The target was a response regulator receiver protein from Methylotenera.

Target sequence: MEKLLIIDDGYELFNSLQLSFGYDEYKISQAKNEQQAIKLAETEVPKIIIMNLTATGDYGLDKLKKLKETAQLKKSNLILLSTQAQQKEISKEVNDDATYFIPQPFSPNDLTTVLTGIRTKEFAKNSKISV

Starting minibinder sequence: GEKEKERALREALSLALDDKKIVERIVSIVMRARVPEELFKYLLKLVLEAAENKKRGIVIYFGGKTPAEGLVEIAEIIEENA

Computed backbone of the complex, before any changes:
């Protein structure tokens, strides 16, 4: 069961993801602030980090980027929930193939697509394919 | 069989993407690589989800890539590992 960390100060996102994914596919943890996020990231070593930028603003993104650059989390996939306006500005600063953007408002299906994409890409990278 | 898989993948890709050249490129790579059954199921699921999002007018970017670019990237990874 893969580990997923949510950085968000409310429960609506956490509850939605628990209902959609948390019982069968992911162990989901939540951090409501930067200190909790660092602690959980270090102890859980999550493969997937979801950050709600509308709750933390651009300031939180800088701190999460620094966290992700640690050796333990360099391979983590980062999913950013942002407005379309924020996405344009953030894309100038974050340009790697492990960062994903979902515009708000989002549905569970939007996140499902990103999670499926991450799994498919990992499967393709790790598979020994017969010819 | 393999013809049924090819038909399903092509149909799903045609719903998700507008560019027929990209559709045929992805189909060719995937079918030629003879990917494991589980990888094919994941890929088909991803394409069908992308088609549903397009139907809703939603654009989701994969690591700064459009859905088309993201699907091509996955196909290219498959090709490299074939």
């Amino acid at each position: 069961m893969e580990k997923l960390l949510i950085i968000d100060d409310g429960y609506e996102l956490f509850n939605s993801l628990q209902l959609s994914f948390g019982y069968d596919e992911y162990k989901i943890s939540q951090a409501k602030n930067e200190q909790q996020a660092i602690k959980l990231a270090e102890t859980e070593v999550p493969k997937i980090i979801i950050m709600n930028l509308t709750a933390t603003g651009d300031y939180g993104l800088d701190k999460l980027k620094k966290l992700k650059e640690t050796a333990q989390l360099k391979k983590s996939n980062l999913i950013l929930l942002s407005t379309q306006a924020q996405q344009k500005e953030i894309s100038k600063e974050v340009n790697d193939d492990a960062t994903y953007f979902i515009p708000q408002p989002f549905s569970p299906n939007d996140l499902t697509t990103v999670l499926t994409g991450i799994r498919t890409k990992e499967f393709a990278k790790n598979s020994k394919i017969s010819v | 069989g393999e013809k049924e898989k090819e038909r399903a993948l092509r149909e799903a890709l045609s719903l998700a993407l507008d560019d027929k050249k990209i559709v045929e490129r992805i189909v060719s790579i995937v079918m030629r690589a003879r990917v494991p059954e589980e990888l094919f199921k994941y890929l088909l699921k991803l394409v069908l989800e992308a088609a549903e999002n397009k139907k809703r007018g939603i654009v989701i970017y994969f690591g700064g890539k459009t859905p088309a670019e993201g699907l091509v990237e996955i196909a290219e990874i498959i090709e490299e590992n074939a």

Binding was never measured, and all structures and effects described here came from computational prediction.

The first variant combined the binder swaps R34→K, Y42→F, E49→N and I77→E and was predicted to be strongly deleterious. In the starting design, its parent, E49 on helix 3 lay against target T112, T113 and T116 and hydrogen-bonded to T116, while I77 on helix 4 covered target K121, A124 and K125. The variant could not be placed reliably on the target. Shortening residue 49 or putting a charge at 77 may have disrupted these contacts, but no swap was isolated.

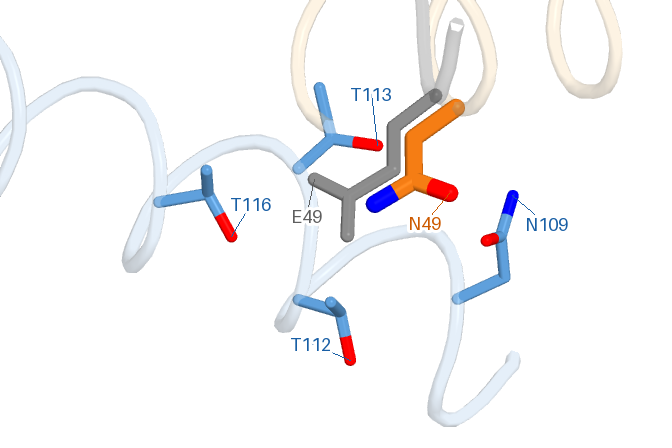
E49→N near target N109, T112, T113 and T116, with the old side chain in gray, the new one in orange and target residues in blue. Each close-up shows one of several predicted models, with close polar atoms joined by dashes; the text goes by what most predictions agree on, which may be fewer bonds.

With L46→M, I77→L, N81→E and A82→T, the design was expected to be a much weaker binder. The parent's L46, on helix 3, rested on target T116, G117 and T120, and its N81, on helix 4, hydrogen-bonded to the backbone of target A124 and K125. No dependable complex emerged. Glutamate lacks asparagine's amide donor, which offered one possible explanation alongside the altered hydrophobic shapes.

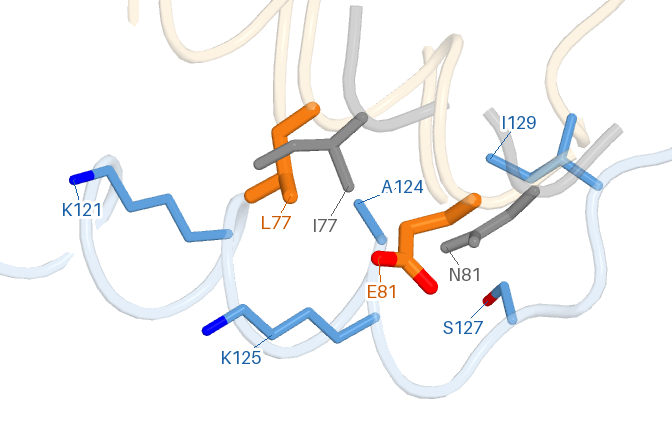
N81→E and I77→L with target K121, A124, K125 and I129.

The single swap I74→N, in helix 4, was predicted to be very harmful. Isoleucine had packed against target T120 and K121, and with asparagine the binding mode became uncertain. This suggested that the site needed a nonpolar side chain against the threonine methyl group and the aliphatic stem of the lysine.

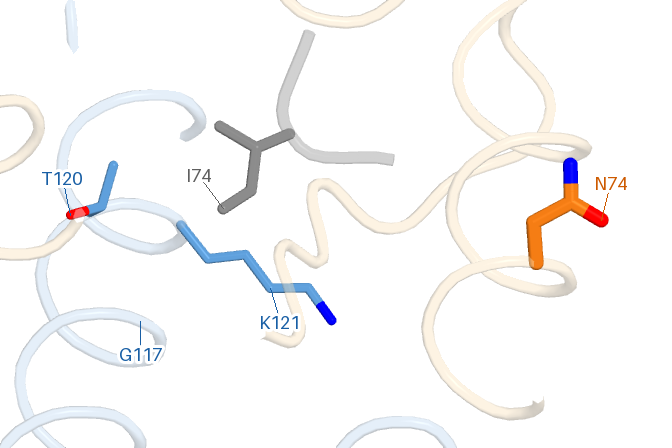
I74→N, laid onto the parent's pose, with target G117, T120 and K121.

R56→Q, I60→V, I78→M and N81→S were together predicted to be deleterious. Binder loop residue I60 had contacted target D110, and both I78 and N81 had leaned on target I129. The smaller side chains at 60 and 81 may have fallen short of their partners, although there was no trustworthy structure to confirm this.

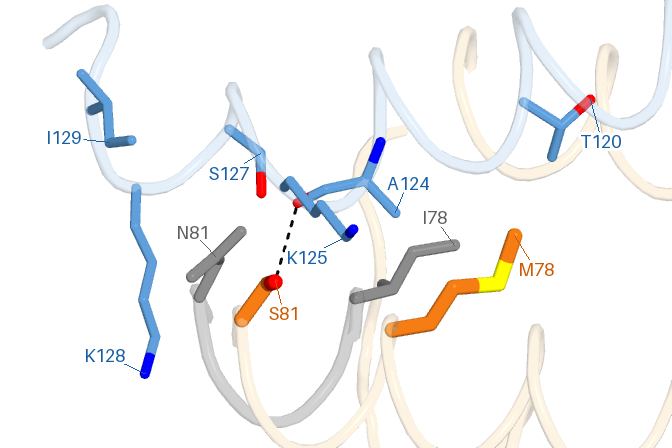
N81→S and I78→M with target A124, K125 and I129.

A much weaker binder was expected from L39→I, E49→I, G63→Y and E73→Y. In the parent, L39 met target F123 and A124, and E73 formed a salt bridge with target K121. The variant's placement was unresolved, but tyrosine could not have kept that bridge, nor isoleucine the side-chain hydrogen bond from E49 to target T116.

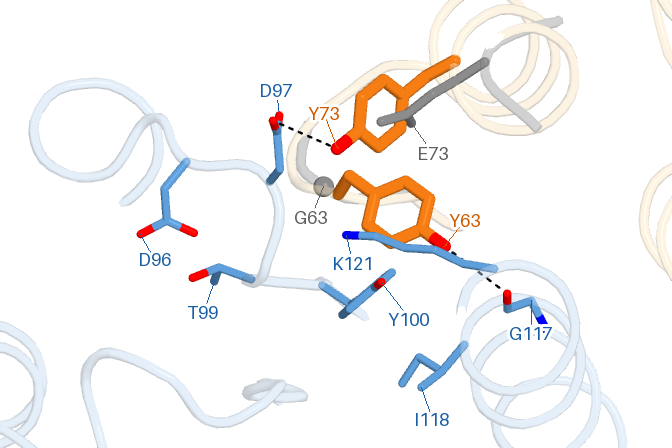
G63→Y and E73→Y with target D96, D97, T99 and K121.

The variant carrying A33→L, K45→E, G63→Y and K65→R was predicted to be neutral. In the binder loop, Y63 preserved glycine's backbone hydrogen bond with target T99 and added packing and hydrogen bonds to target V94, N95 and D96. E45 touched target T116 as lysine had. The extra contacts brought no net gain, and the swaps were not carried forward.

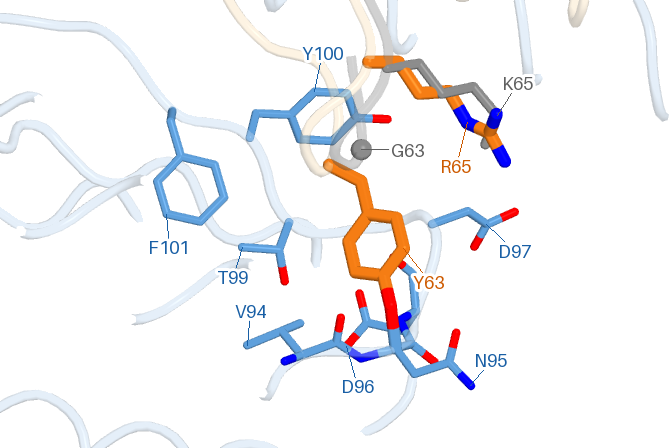
G63→Y and K65→R with target V94, N95, D96, D97 and T99.

The combination of L39→V, L43→Q, E49→T and I58→R was predicted to be highly deleterious. The parent's L39, L43 and E49 had lined the target helix from T112 to A124, whereas I58 only grazed target D110. No credible arrangement was obtained, possibly because smaller or more polar side chains had eroded the contact face of helix 3.

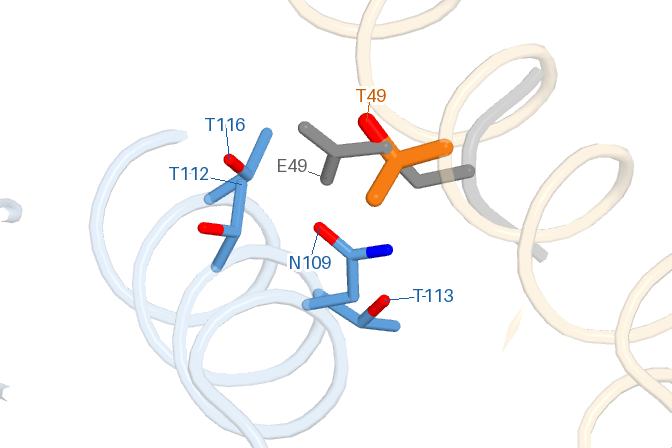
E49→T with target N109, T112, T113 and T116.

On its own, Y42→F was predicted to be harmless. Tyrosine had reached from helix 3 to target R119, T120 and F123, and phenylalanine stayed against T120 and F123. The hydroxyl therefore appeared dispensable, and this swap alone was unlikely to explain the first variant's result. The parent was retained.

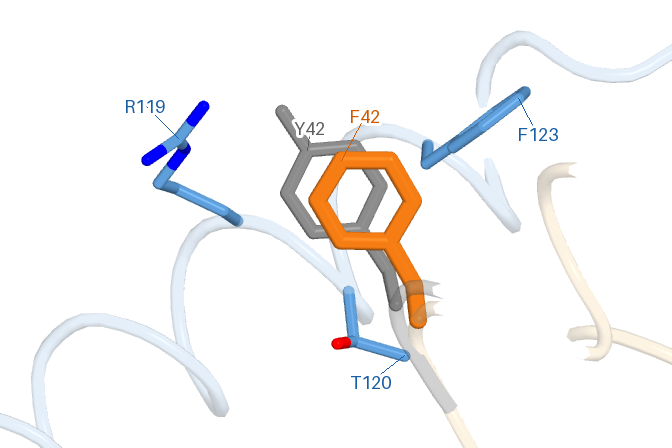
Y42→F with target R119, T120 and F123.

Introducing A33→I, Y42→R, K45→A and K65→R was predicted to be harmful. The swaps removed the ring at 42 and most of the side chain that had met target T116 from position 45, and the variant had no well-defined position on the target. An arginine beside target R119 might also have been repelled.

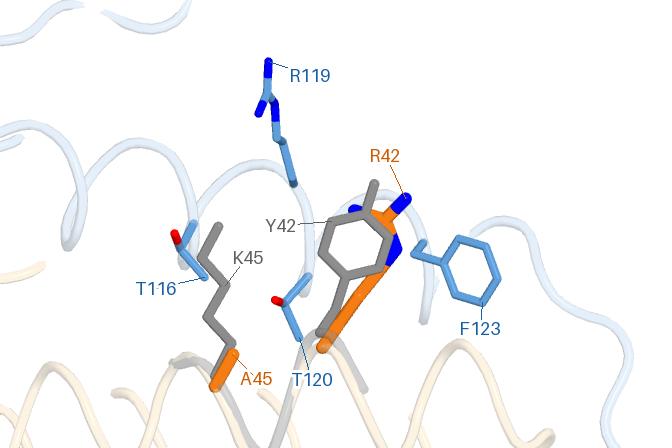
Y42→R and K45→A with target T116, R119, T120 and F123.

E38→D, L39→A, E52→R and Y61→K gave what was expected to be a far weaker binder. Binder E38 and L39 had both packed against target F123, while E52 and Y61 were peripheral. Trimming the side chains around that target ring was a plausible cause, but the complex was too uncertain to interpret.

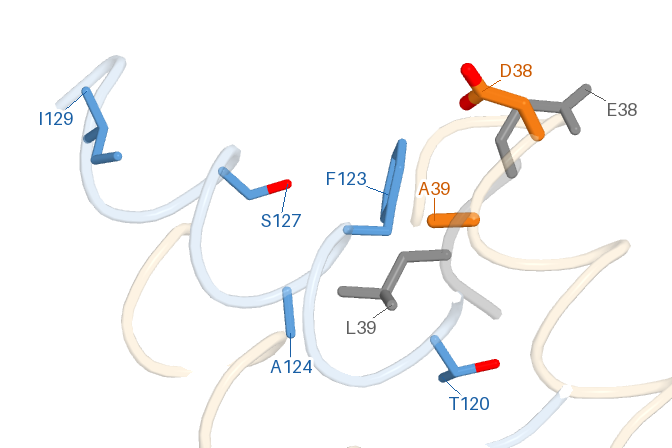
L39→A and E38→D with target T120, F123 and A124.

G70→F, in helix 4, was predicted to be beneficial. Glycine had made no consistent contact, whereas phenylalanine reached target G117 and K121. A glycine leaves a shallow hollow on a helix surface, and the new ring probably filled the space over target G117. This variant became the parent.

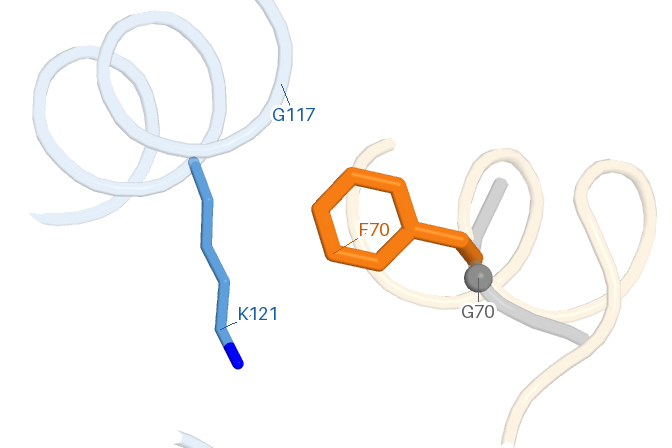
G70→F with target G117 and K121.

The loop swap K65→H was predicted to be neutral. In this parent K65 formed a salt bridge with target D97; histidine made no lasting contact, although binder Y61 gained one with target Q87. The bridge apparently contributed little, or its loss was offset. K65 was kept.

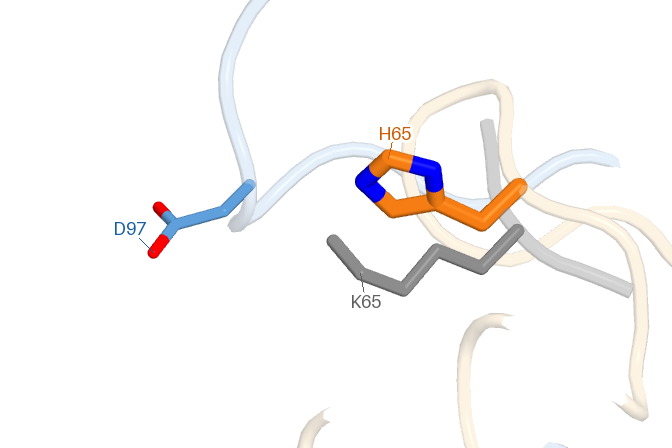
K65→H with target D97.

A variant with Y42→F, L46→F, N53→S and I58→T was expected to be a stronger binder. F42 kept tyrosine's contacts, and F46 stayed over target T116 and G117 while exchanging T120 for T113. Serine at 53 hydrogen-bonded to target D110 and T113, where asparagine had bonded to N109 and T113. In the loop, T58 turned a marginal contact into packing against target P103 and D110, with a hydrogen bond to D110. Another ring near target G117 and hydroxyls near the carboxylate could each have helped. All four swaps passed into the new parent.

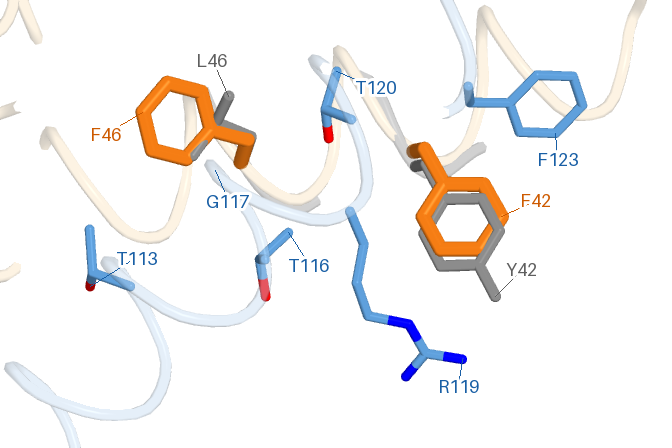
Y42→F and L46→F with target T113, T116, G117, R119, T120 and F123.

F62→I, in the binder loop, was predicted to be deleterious. Both side chains lay against target Y100, so the contacts did not explain the difference. A flat aromatic ring may have suited that tyrosine better than a branched aliphatic group did.

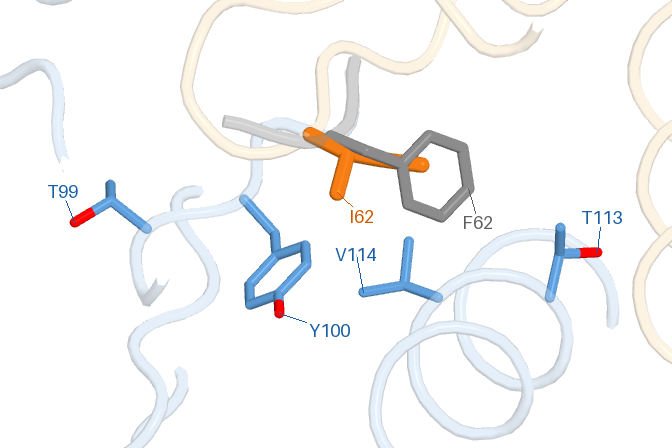
F62→I with target T99, Y100, T113 and V114.

V59→F was expected to leave binding essentially unchanged. Valine at this loop position only brushed target F101 and P103, and phenylalanine added merely a glancing approach to target Q84. The position seemed to lie at the rim of the interface, and the swap was not retained.

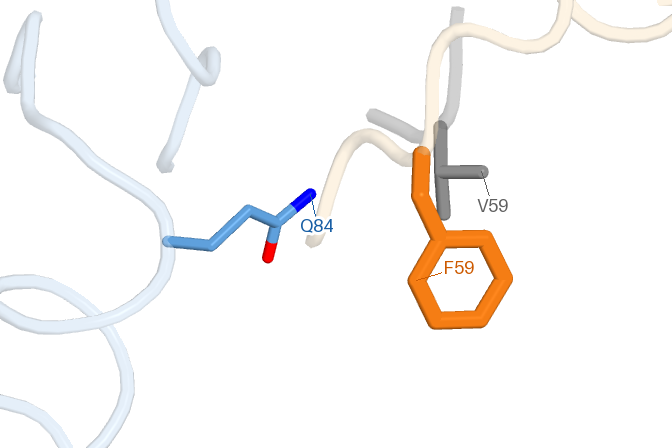
V59→F with target Q84.

The reversion T58→I was predicted to be harmless. Isoleucine lost the hydrogen bond to target D110 but still packed there, and met target P105 in place of P103. The parent kept T58. Since Y42→F had also been neutral in the starting design, the gain from the four combined swaps more likely came from L46→F, N53→S or both.

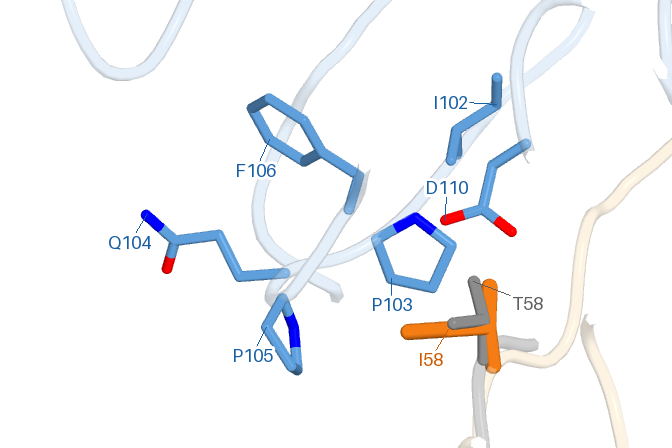
T58→I with target P103, P105 and D110.

At the end of helix 3, R56→H was predicted to be neutral. Arginine's hydrogen bond to target S107 and salt bridge with target D110 both disappeared. Binder E49, E52 and S53 meanwhile gained contacts with target N109, which may have compensated. R56 stayed in the parent.

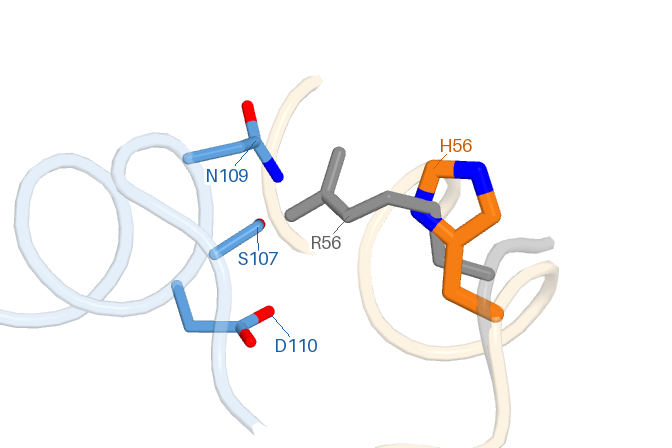
R56→H with target S107, N109 and D110.

The loop swap Y61→N was predicted to be helpful. Asparagine maintained the backbone hydrogen bond and packing with target F101 but gave up tyrosine's contact with target Q87, and binder I60 lost its contact with target D110. These changes did not account for the gain, though a smaller side chain may have let the loop settle more easily along the target strand. The swap was kept.

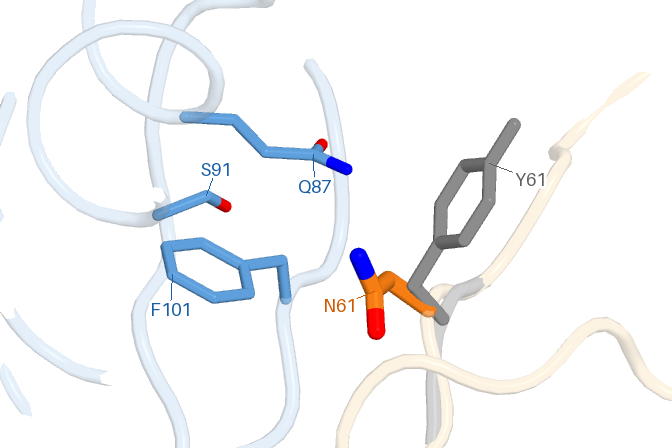
Y61→N with target Q87, S91 and F101.

That variant was the best overall. It carried Y42→F, L46→F, N53→S, I58→T, Y61→N and G70→F, had a confidently modelled interface, and was expected to be a much stronger binder than the starting design.

Final sequence: GEKEKERALREALSLALDDKKIVERIVSIVMRARVPEELFKFLLKFVLEAAESKKRGTVINFGGKTPAEFLVEIAEIIEENA

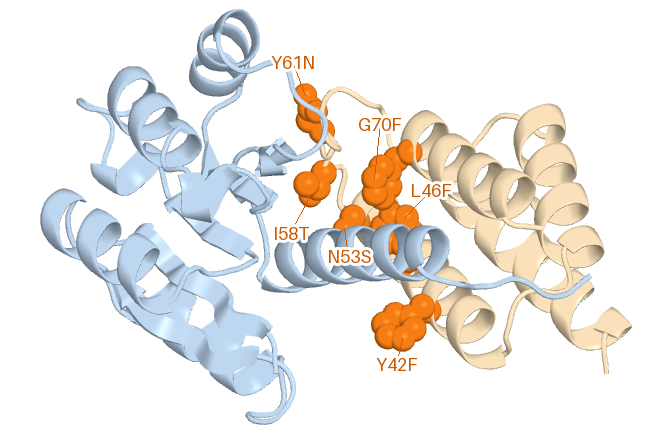
The whole final complex, with the target in pale blue, the binder in pale orange and side chains that differ from the start as orange spheres.

Taken together, the predictions favored a largely hydrophobic face on binder helices 3 and 4, laid along the target helix from T113 to A124. The clearest evidence was for phenylalanine at binder position 70, over target G117, and for nonpolar isoleucine at 74, against target T120 and K121. Either tyrosine or phenylalanine served at 42. Support for binder L39, L43, F46, E49, S53, I77 and N81 was less direct, as it came only from combined swaps.

Along the target strand from T99 to F101, the favored binder loop made backbone hydrogen bonds through positions 61 and 63, with asparagine preferred to tyrosine at 61 and an aromatic ring at 62 against target Y100. Binder positions 56, 58, 59 and 65 tolerated the single swaps tried, even where a salt bridge was lost. The predictions argued against a polar residue at 74, against removing the ring at 62 and, more tentatively, against shrinking or adding charge to the hydrophobic residues that covered the target helix.